These notes follow one small two-helix binder, 63 residues long, through a series of single swaps, each made on the running best at that point. Its target was a helix-turn-helix conjugative transposon-like domain-containing protein from Bacillota, possibly one domain of it. The structures, and every effect on binding described here, came from a prediction model and not from a laboratory test, so whether any of these designs really binds is unknown.

Target sequence: MRNRKNQNELFSQNVRKSIFGSKQKLKTKTILLAVSGDTEALMEVVDTYKPYIEKLSMRVVMDENGHCREMVDETVKRSLEVGLIAAIMKFHPYI
Starting design: SERSERSERERRRLMKLAKEVMPEMRSLADDDDDDDGGGEDDRRLVLSFVLFVARVFFRIAVA

Structure prediction before any mutation:
């Protein structure tokens, strides 16, 4: 009984790491399906790149008090998302 | 001119950020260790795709 409290806390931490700290891996089957136009595979690839899209779309803005804030630039984010889908449709997997 | 300098500074920041993110994106291709030896073409395909996407992201972020 003395380790049940630790087991619960460790489980909660592992669940959080699974949700926020997990790395998705990109598989050949997913790439080939996405290139062929499979919608579920396209969404899977986009989801894999979404953290990178968000990081690349961040910009620093300054408020009236001189404090910097990070904000997502939605125009850049949309351009990266559209550009990813267009790149998938143009990719030549066997050359 | 000041807007040009601010835009160039932001472009350099985005390029630096992309350079830090690039290894993370490449790791999407590297963790396939249980290949049966038939995975060499698969590894090349995934790496080619990852690099292709990285070039697209760089072009968009810099433009």
């Amino acid at each position: 009984m003395r380790n049940r409290k630790n087991q619960n806390e460790l489980f909660s931490q592992n669940v959080r790491k699974s949700i926020f700290g997990s790395k998705q891996k990109l598989k050949t089957k997913t790439i080939l399906l996405a290139v062929s136009g499979d919608t579920e595979a396209l969404m899977e690839v986009v989801d894999t790149y979404k953290p990178y899209i968000e990081k690349l779309s961040m910009r620093v803005v300054m408020d009236e008090n001189g404090h910097c804030r990070e904000m997502v630039d939605e125009t850049v984010k949309r351009s990266l998302e559209v550009g990813l889908i267009a790149a998938i449709m143009k990719f030549h997997p066997y050359i | 001119s000041e807007r040009s300098e601010r835009s160039e500074r932001e472009r350099r920041r985005l390029m630096k950020l992309a350079k830090e993110v690039m290894p993370e994106m490449r790791s999407l291709a590297d963790d396939d260790d249980d290949d049966d030896g038939g995975g060499e073409d698969d590894r090349r395909l995934v790496l080619s795709f990852v690099l292709f996407v990285a070039r697209v992201f760089f072009r968009i972020a810099v433009a």

In the starting design, the binder's two helices were joined by an acidic, glycine-rich loop, and both lay against the target. Helix 1 placed L17, V21, M25 and L28 along the target's L56, Y52, K55 and Y49. Helix 2 was greasier: F49 sat among the target's L26, I31, V45, I88 and F91, and F57 among Y49, I53, L56, L80 and L84. L45, near the start of helix 2, met T28, I31, F91 and P93, while I60, near its end, met S79 and L80.

The first step was V50A, in the middle of helix 2. The swap appeared detrimental to binding in the prediction, by a plain margin. V50 had only grazed the target's L26 and Y49, and A50 was not placed with confidence at all. Alanine is smaller and offers less greasy surface, which may be why even this light contact was missed. The starting design remained the running best.

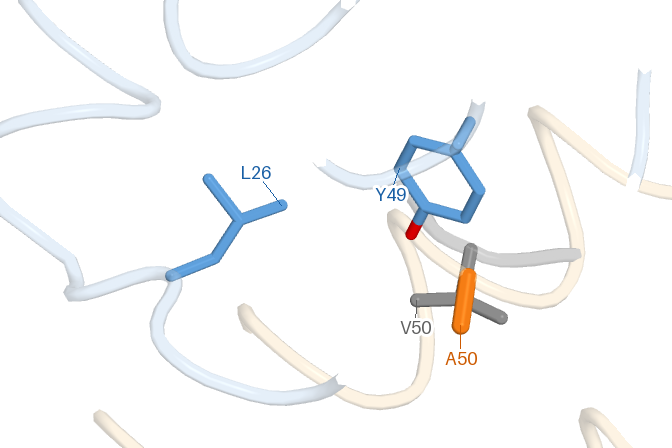
V50A in close-up, with the old side chain gray, the new one orange and the target's L26 and Y49 blue. These views use one predicted model apiece and draw its polar contacts as dashes; the text goes by what most predictions agree on, which may be fewer bonds.

Next came L17Q, on helix 1. Compared with the running best, it was predicted to enhance affinity for the target, again plainly. L17 had rested against the target's L56; Q17 instead used its side chain to hydrogen-bond the backbone of K55. Nearby, the binder's R13 and L14 picked up the target's V60 and R59, and F49 reached Y49, while E24 lost a backbone hydrogen bond to Y52. The likely gain is a polar side chain meeting a polar backbone. Q17 was carried forward.

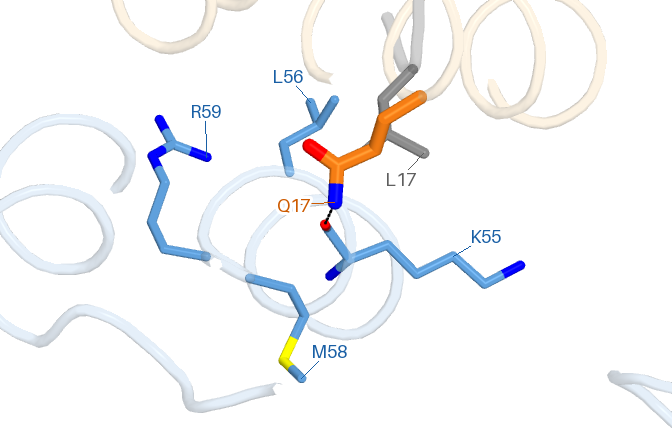
L17Q in close-up, with the target's K55, L56, M58 and R59.

The following step was I60V, near the end of helix 2. Per the model, this swap probably lowered affinity for the target, by a plain margin. V60 kept both of the old contacts, S79 and L80 on the target, and the binder's R13 even gained a side-chain hydrogen bond to the backbone of M58. The contact list therefore doesn't explain the loss; valine's smaller greasy surface is a possible reason. I60 stayed.

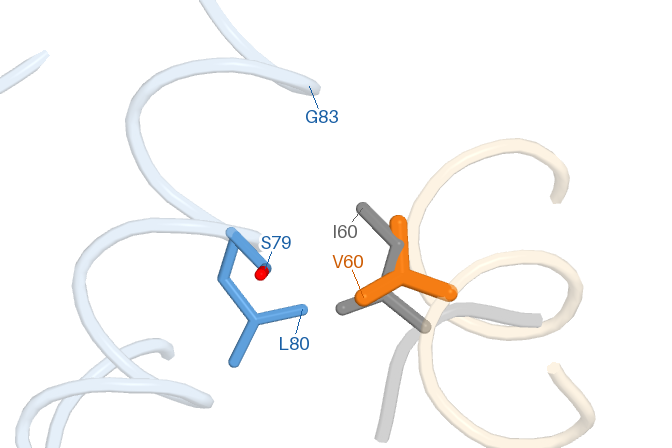
I60V in close-up, with the target's S79, L80 and G83.

Then F49Q, in helix 2. In this variant, the binder's hold on the target was predicted to be much weaker. F49 had been surrounded by the target's L26, I31, V45, Y49, I88 and F91, and the model could not settle on a position for Q49. The probable reason is polarity: glutamine brings an amide into surroundings that are mostly greasy. The running best kept F49.

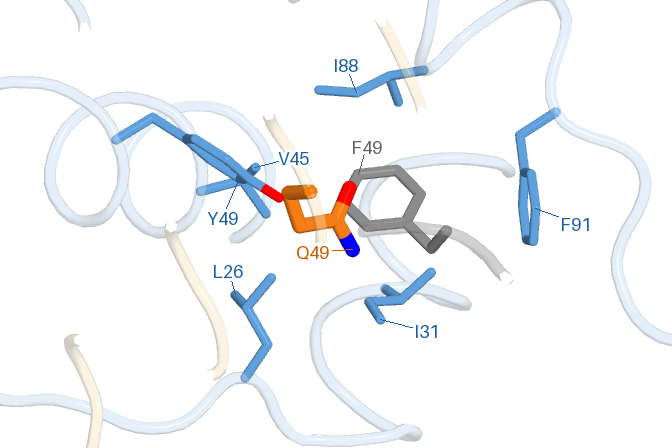
F49Q in close-up, the variant laid onto the earlier design's pose, with the target's L26, I31, V45, Y49, I88 and F91.

M25V moved attention back to helix 1. For this variant, the interface with the target was predicted to bind far worse. M25 had lain across two of the target's tyrosines, Y49 and Y52; V25 had no reliably modelled position. Valine is shorter than methionine and may not cover both rings. M25 was retained.

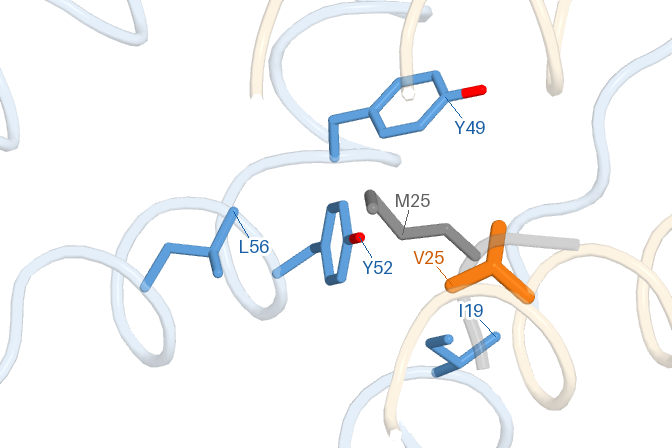
M25V in close-up, with the target's I19, Y49, Y52 and L56.

Position 49 came up again with F49L, this time a greasy side chain replacing a greasy one. The swap appeared strongly detrimental to binding in the prediction. L49, like Q49 before it, was not placed with confidence among the same six target residues. Since leucine is hydrophobic, polarity can't be the whole story here; the missing aromatic ring is the likelier cause. F49 stayed in the running best.

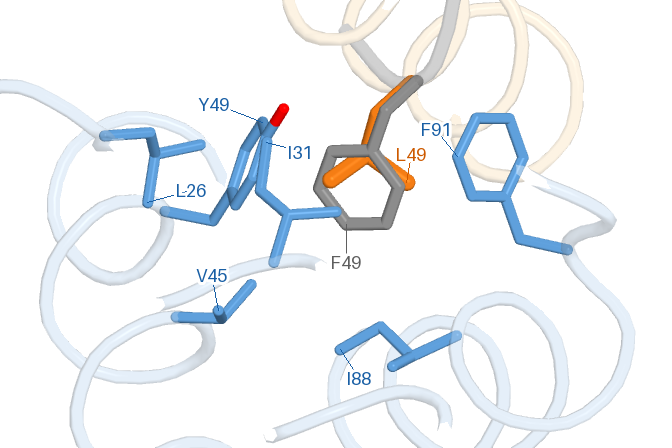
F49L in close-up, with the target's L26, I31, V45, Y49, I88 and F91.

Q17M put a greasy residue back at position 17. Compared with the running best, it was predicted to reduce affinity for the target, plainly though not drastically. The side-chain hydrogen bond to the backbone of K55 disappeared, and M17 only brushed K55, L56 and M58. The binder's R13 and L14 also let go of V60 and R59, although E24 regained its backbone hydrogen bond to Y52. Methionine can't replace glutamine's hydrogen bond, which fits the earlier result with leucine. Q17 was kept.

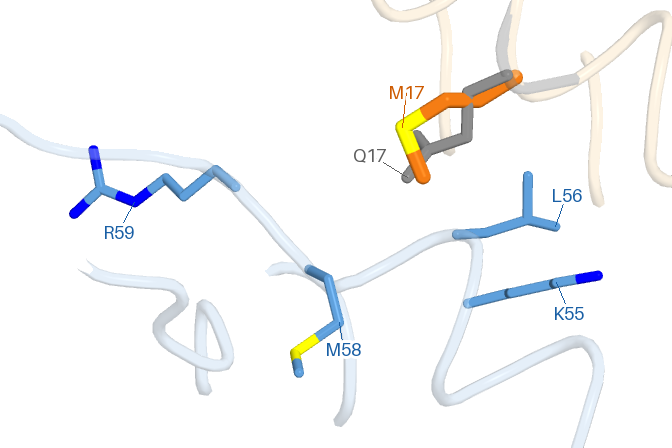
Q17M in close-up, with the target's K55, L56, M58 and R59.

In helix 2, the next swap was V56F. Per the model, it probably lowered affinity for the target, and by a large margin. V56 had sat against the target's G83, where there is no side chain to meet. F56 could not be placed with confidence, perhaps because the much larger ring had too little room there. V56 remained.

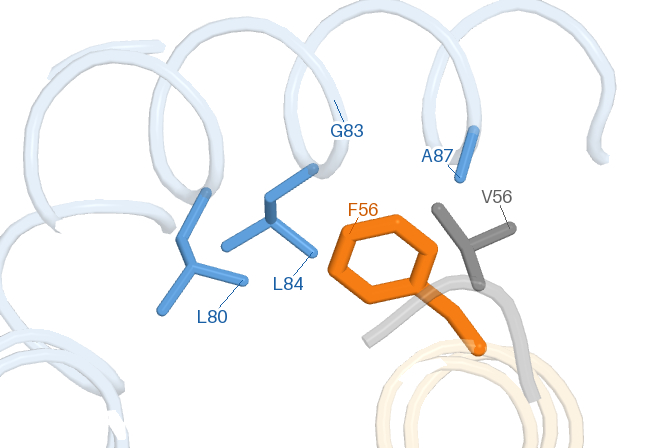
V56F in close-up, with the target's L80, G83, L84 and A87.

L45M came next, near the start of helix 2. In this variant, the binder's hold on the target was predicted to be plainly stronger. L45 had touched the target's T28, I31, F91, P93 and Y94; M45 kept all five and added L32. Elsewhere, Q17 gained a side-chain hydrogen bond to the backbone of M58, while the binder's F49 lost its contact with the target's Y49. Methionine's longer, unbranched chain is a reasonable explanation for the extra reach. M45 joined Q17 in the running best.

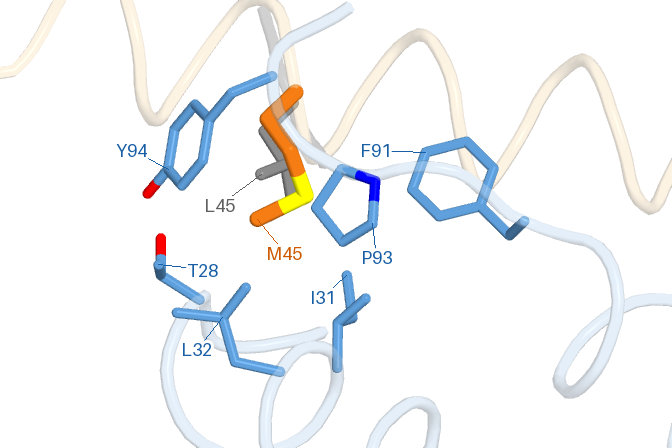
L45M in close-up, with the target's T28, I31, L32, F91, P93 and Y94.

F57S turned to the other large aromatic side chain of helix 2. For this variant, the interface with the target was predicted to bind far worse. F57 had filled a site made by the target's Y49, I53, L56, L80 and L84, whereas S57 had no dependable pose. Serine is both small and polar, so it probably left greasy surface uncovered. F57 stayed.

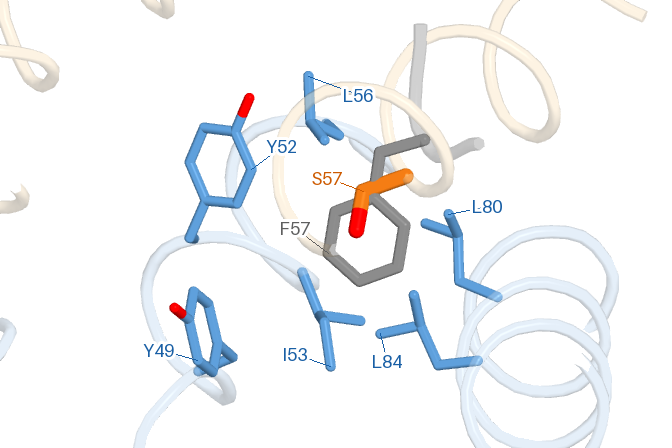
F57S in close-up, with the target's Y49, Y52, I53, L56, L80 and L84.

F57K tested a long, charged side chain at the same place. It appeared strongly detrimental to binding in the prediction. K57, too, was left without a confident position among those five target residues. Lysine has length, but its positive charge is a poor match for a mostly greasy site, which is the likely difficulty. F57 was kept once more.

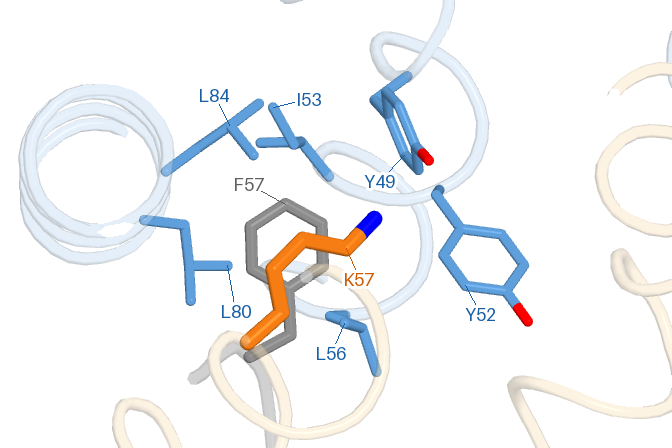
F57K in close-up, with the target's Y49, Y52, I53, L56, L80 and L84.

The next step, A18Y, was on helix 1. Compared with the running best, it was predicted to enhance affinity for the target by a plain margin. A18 had scarcely met the target's L56, while Y18 lay firmly against it, and the binder's F49 regained the target's Y49. The larger aromatic side chain probably covers more of the leucine. Y18 was carried forward alongside Q17 and M45.

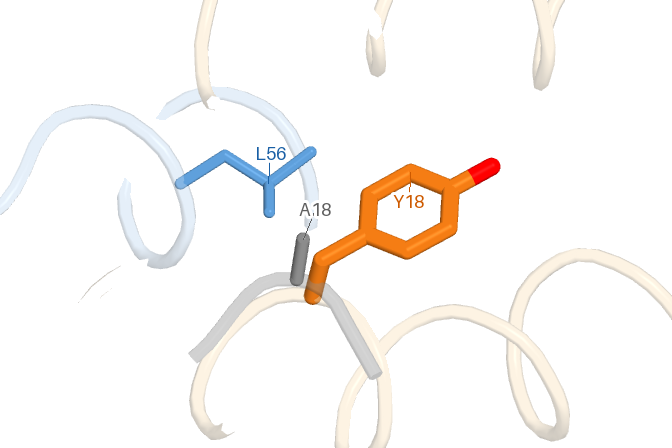
A18Y in close-up, with the target's L56.

With Y18 in place, F57S was tried again on the new background. Per the model, it probably lowered affinity for the target, and greatly. The picture matched the earlier one: F57 had the same five target contacts, and S57 had no trustworthy placement. The added tyrosine evidently did not make up for losing a large greasy side chain at position 57. F57 stayed.

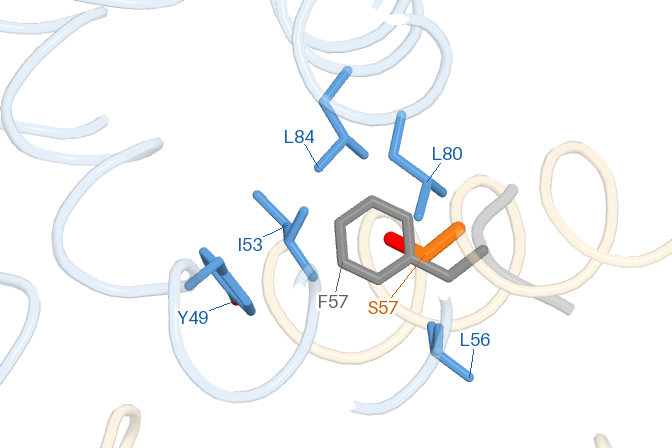
F57S in close-up on the updated background, with the target's Y49, I53, L56, L80 and L84.

F57L was a gentler change at that position. Even so, in this variant, the binder's hold on the target was predicted to be far weaker. L57 did take up a pose, touching the target's Y49, L80 and L84, but it missed I53 and L56. Q17's hydrogen bond to the backbone of M58 was also lost, as were F49's contact with Y49 and F52's with K90. Leucine is greasy but smaller than phenylalanine and has no ring, so it probably fills the site less well. F57 held its place.

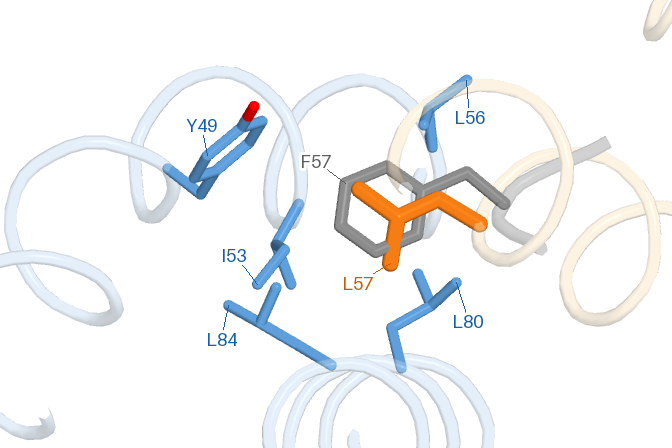
F57L in close-up, with the target's Y49, I53, L56, L80 and L84.

F49Y changed phenylalanine to its closest relative. For this variant, the interface with the target was nevertheless predicted to bind far worse. Y49 of the binder touched the same six target residues as F49 had, L26, I31, V45, Y49, I88 and F91, so the contacts don't account for the drop. The one chemical difference is a hydroxyl group, and a polar group in such greasy surroundings may be the cost. F49 stayed.

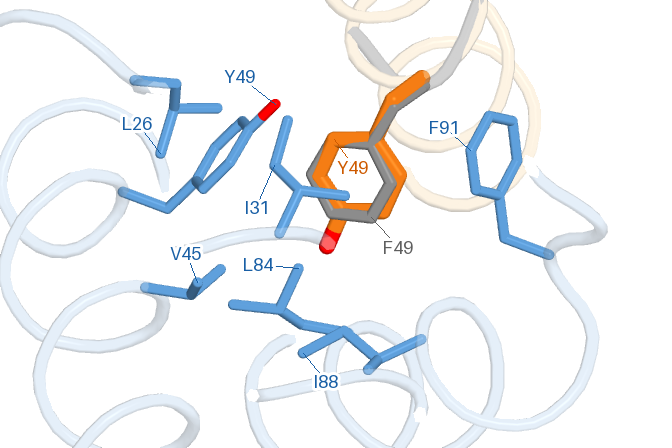
F49Y in close-up, with the target's L26, I31, V45, Y49, L84, I88 and F91.

L14K returned to helix 1. The swap appeared inconsequential for binding in the prediction. L14 had leaned on the target's R59, and K14 made no lasting contact, as might be expected when two positive charges face each other. Around it, the binder's D30 gained a backbone hydrogen bond to K25, and A61 lost one to R59 but touched L56. The contact at position 14 seems to have contributed little. With no clear gain, L14 was kept.

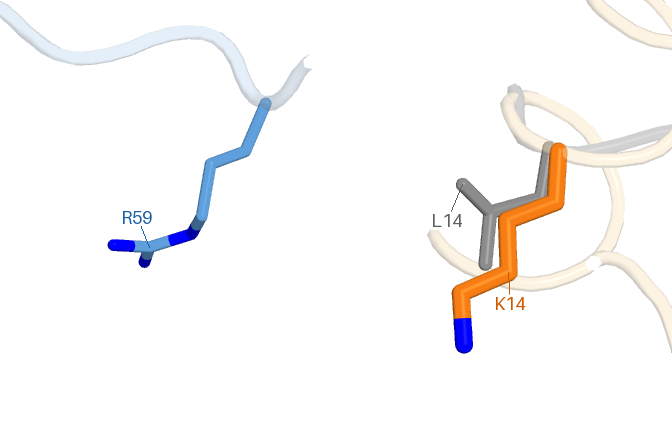
L14K in close-up, with the target's R59.

E10V, further toward the start of helix 1, followed. Compared with the running best, it was predicted to preserve affinity for the target. E10 had made only faint contact with the target's R59, and V10 made none that lasted. A touch that light probably had little to give up, even between opposite charges. E10 was left in place.

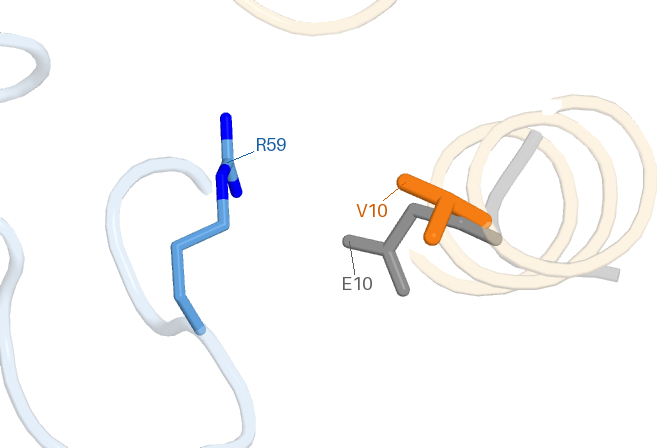
E10V in close-up, with the target's R59.

That was the end of the series. The overall best was the design with L17Q + L45M + A18Y, predicted to bind far better than the starting design, with a confidently modelled interface.

Final design: SERSERSERERRRLMKQYKEVMPEMRSLADDDDDDDGGGEDDRRMVLSFVLFVARVFFRIAVA

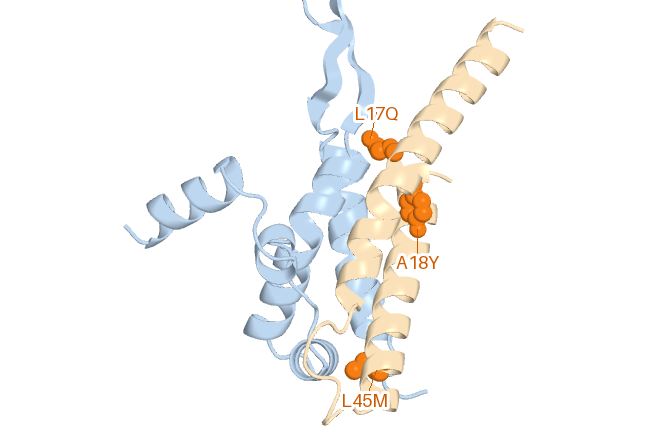
The whole final complex, with the target pale blue, the binder pale orange and the side chains that differ from the start shown as orange spheres.

What, then, does this target want from a binder? The predictions favor a greasy second helix with two phenylalanines at its core. At position 49, facing L26, I31, V45, Y49, I88 and F91, glutamine, leucine and even tyrosine all fared far worse. At position 57, facing Y49, I53, L56, L80 and L84, so did serine, lysine and leucine. Both sites seem to need a full, nonpolar aromatic ring.

Around that core, size matters. The predictions favor valine over phenylalanine beside G83, at position 56; isoleucine over valine near S79 and L80, at position 60; and valine over alanine at position 50. Methionine did better than leucine at position 45, near T28, I31, L32, F91, P93 and Y94.

On the first helix, they favor methionine over valine at position 25, across Y49 and Y52, and tyrosine over alanine at position 18, against L56. Position 17 is the exception to the greasy rule: glutamine, which can hydrogen-bond the backbone of K55 and M58, was preferred to both leucine and methionine. Near R59, positions 10 and 14 tolerated the one swap tried at each, so they look like poor places to seek large gains.

The things to avoid, then, are polar or charged groups in the two phenylalanine sites, undersized side chains there, and bulk against G83. V21, L28, F52 and V53 also touch the target in the final model, but they were never varied, so their importance remains open.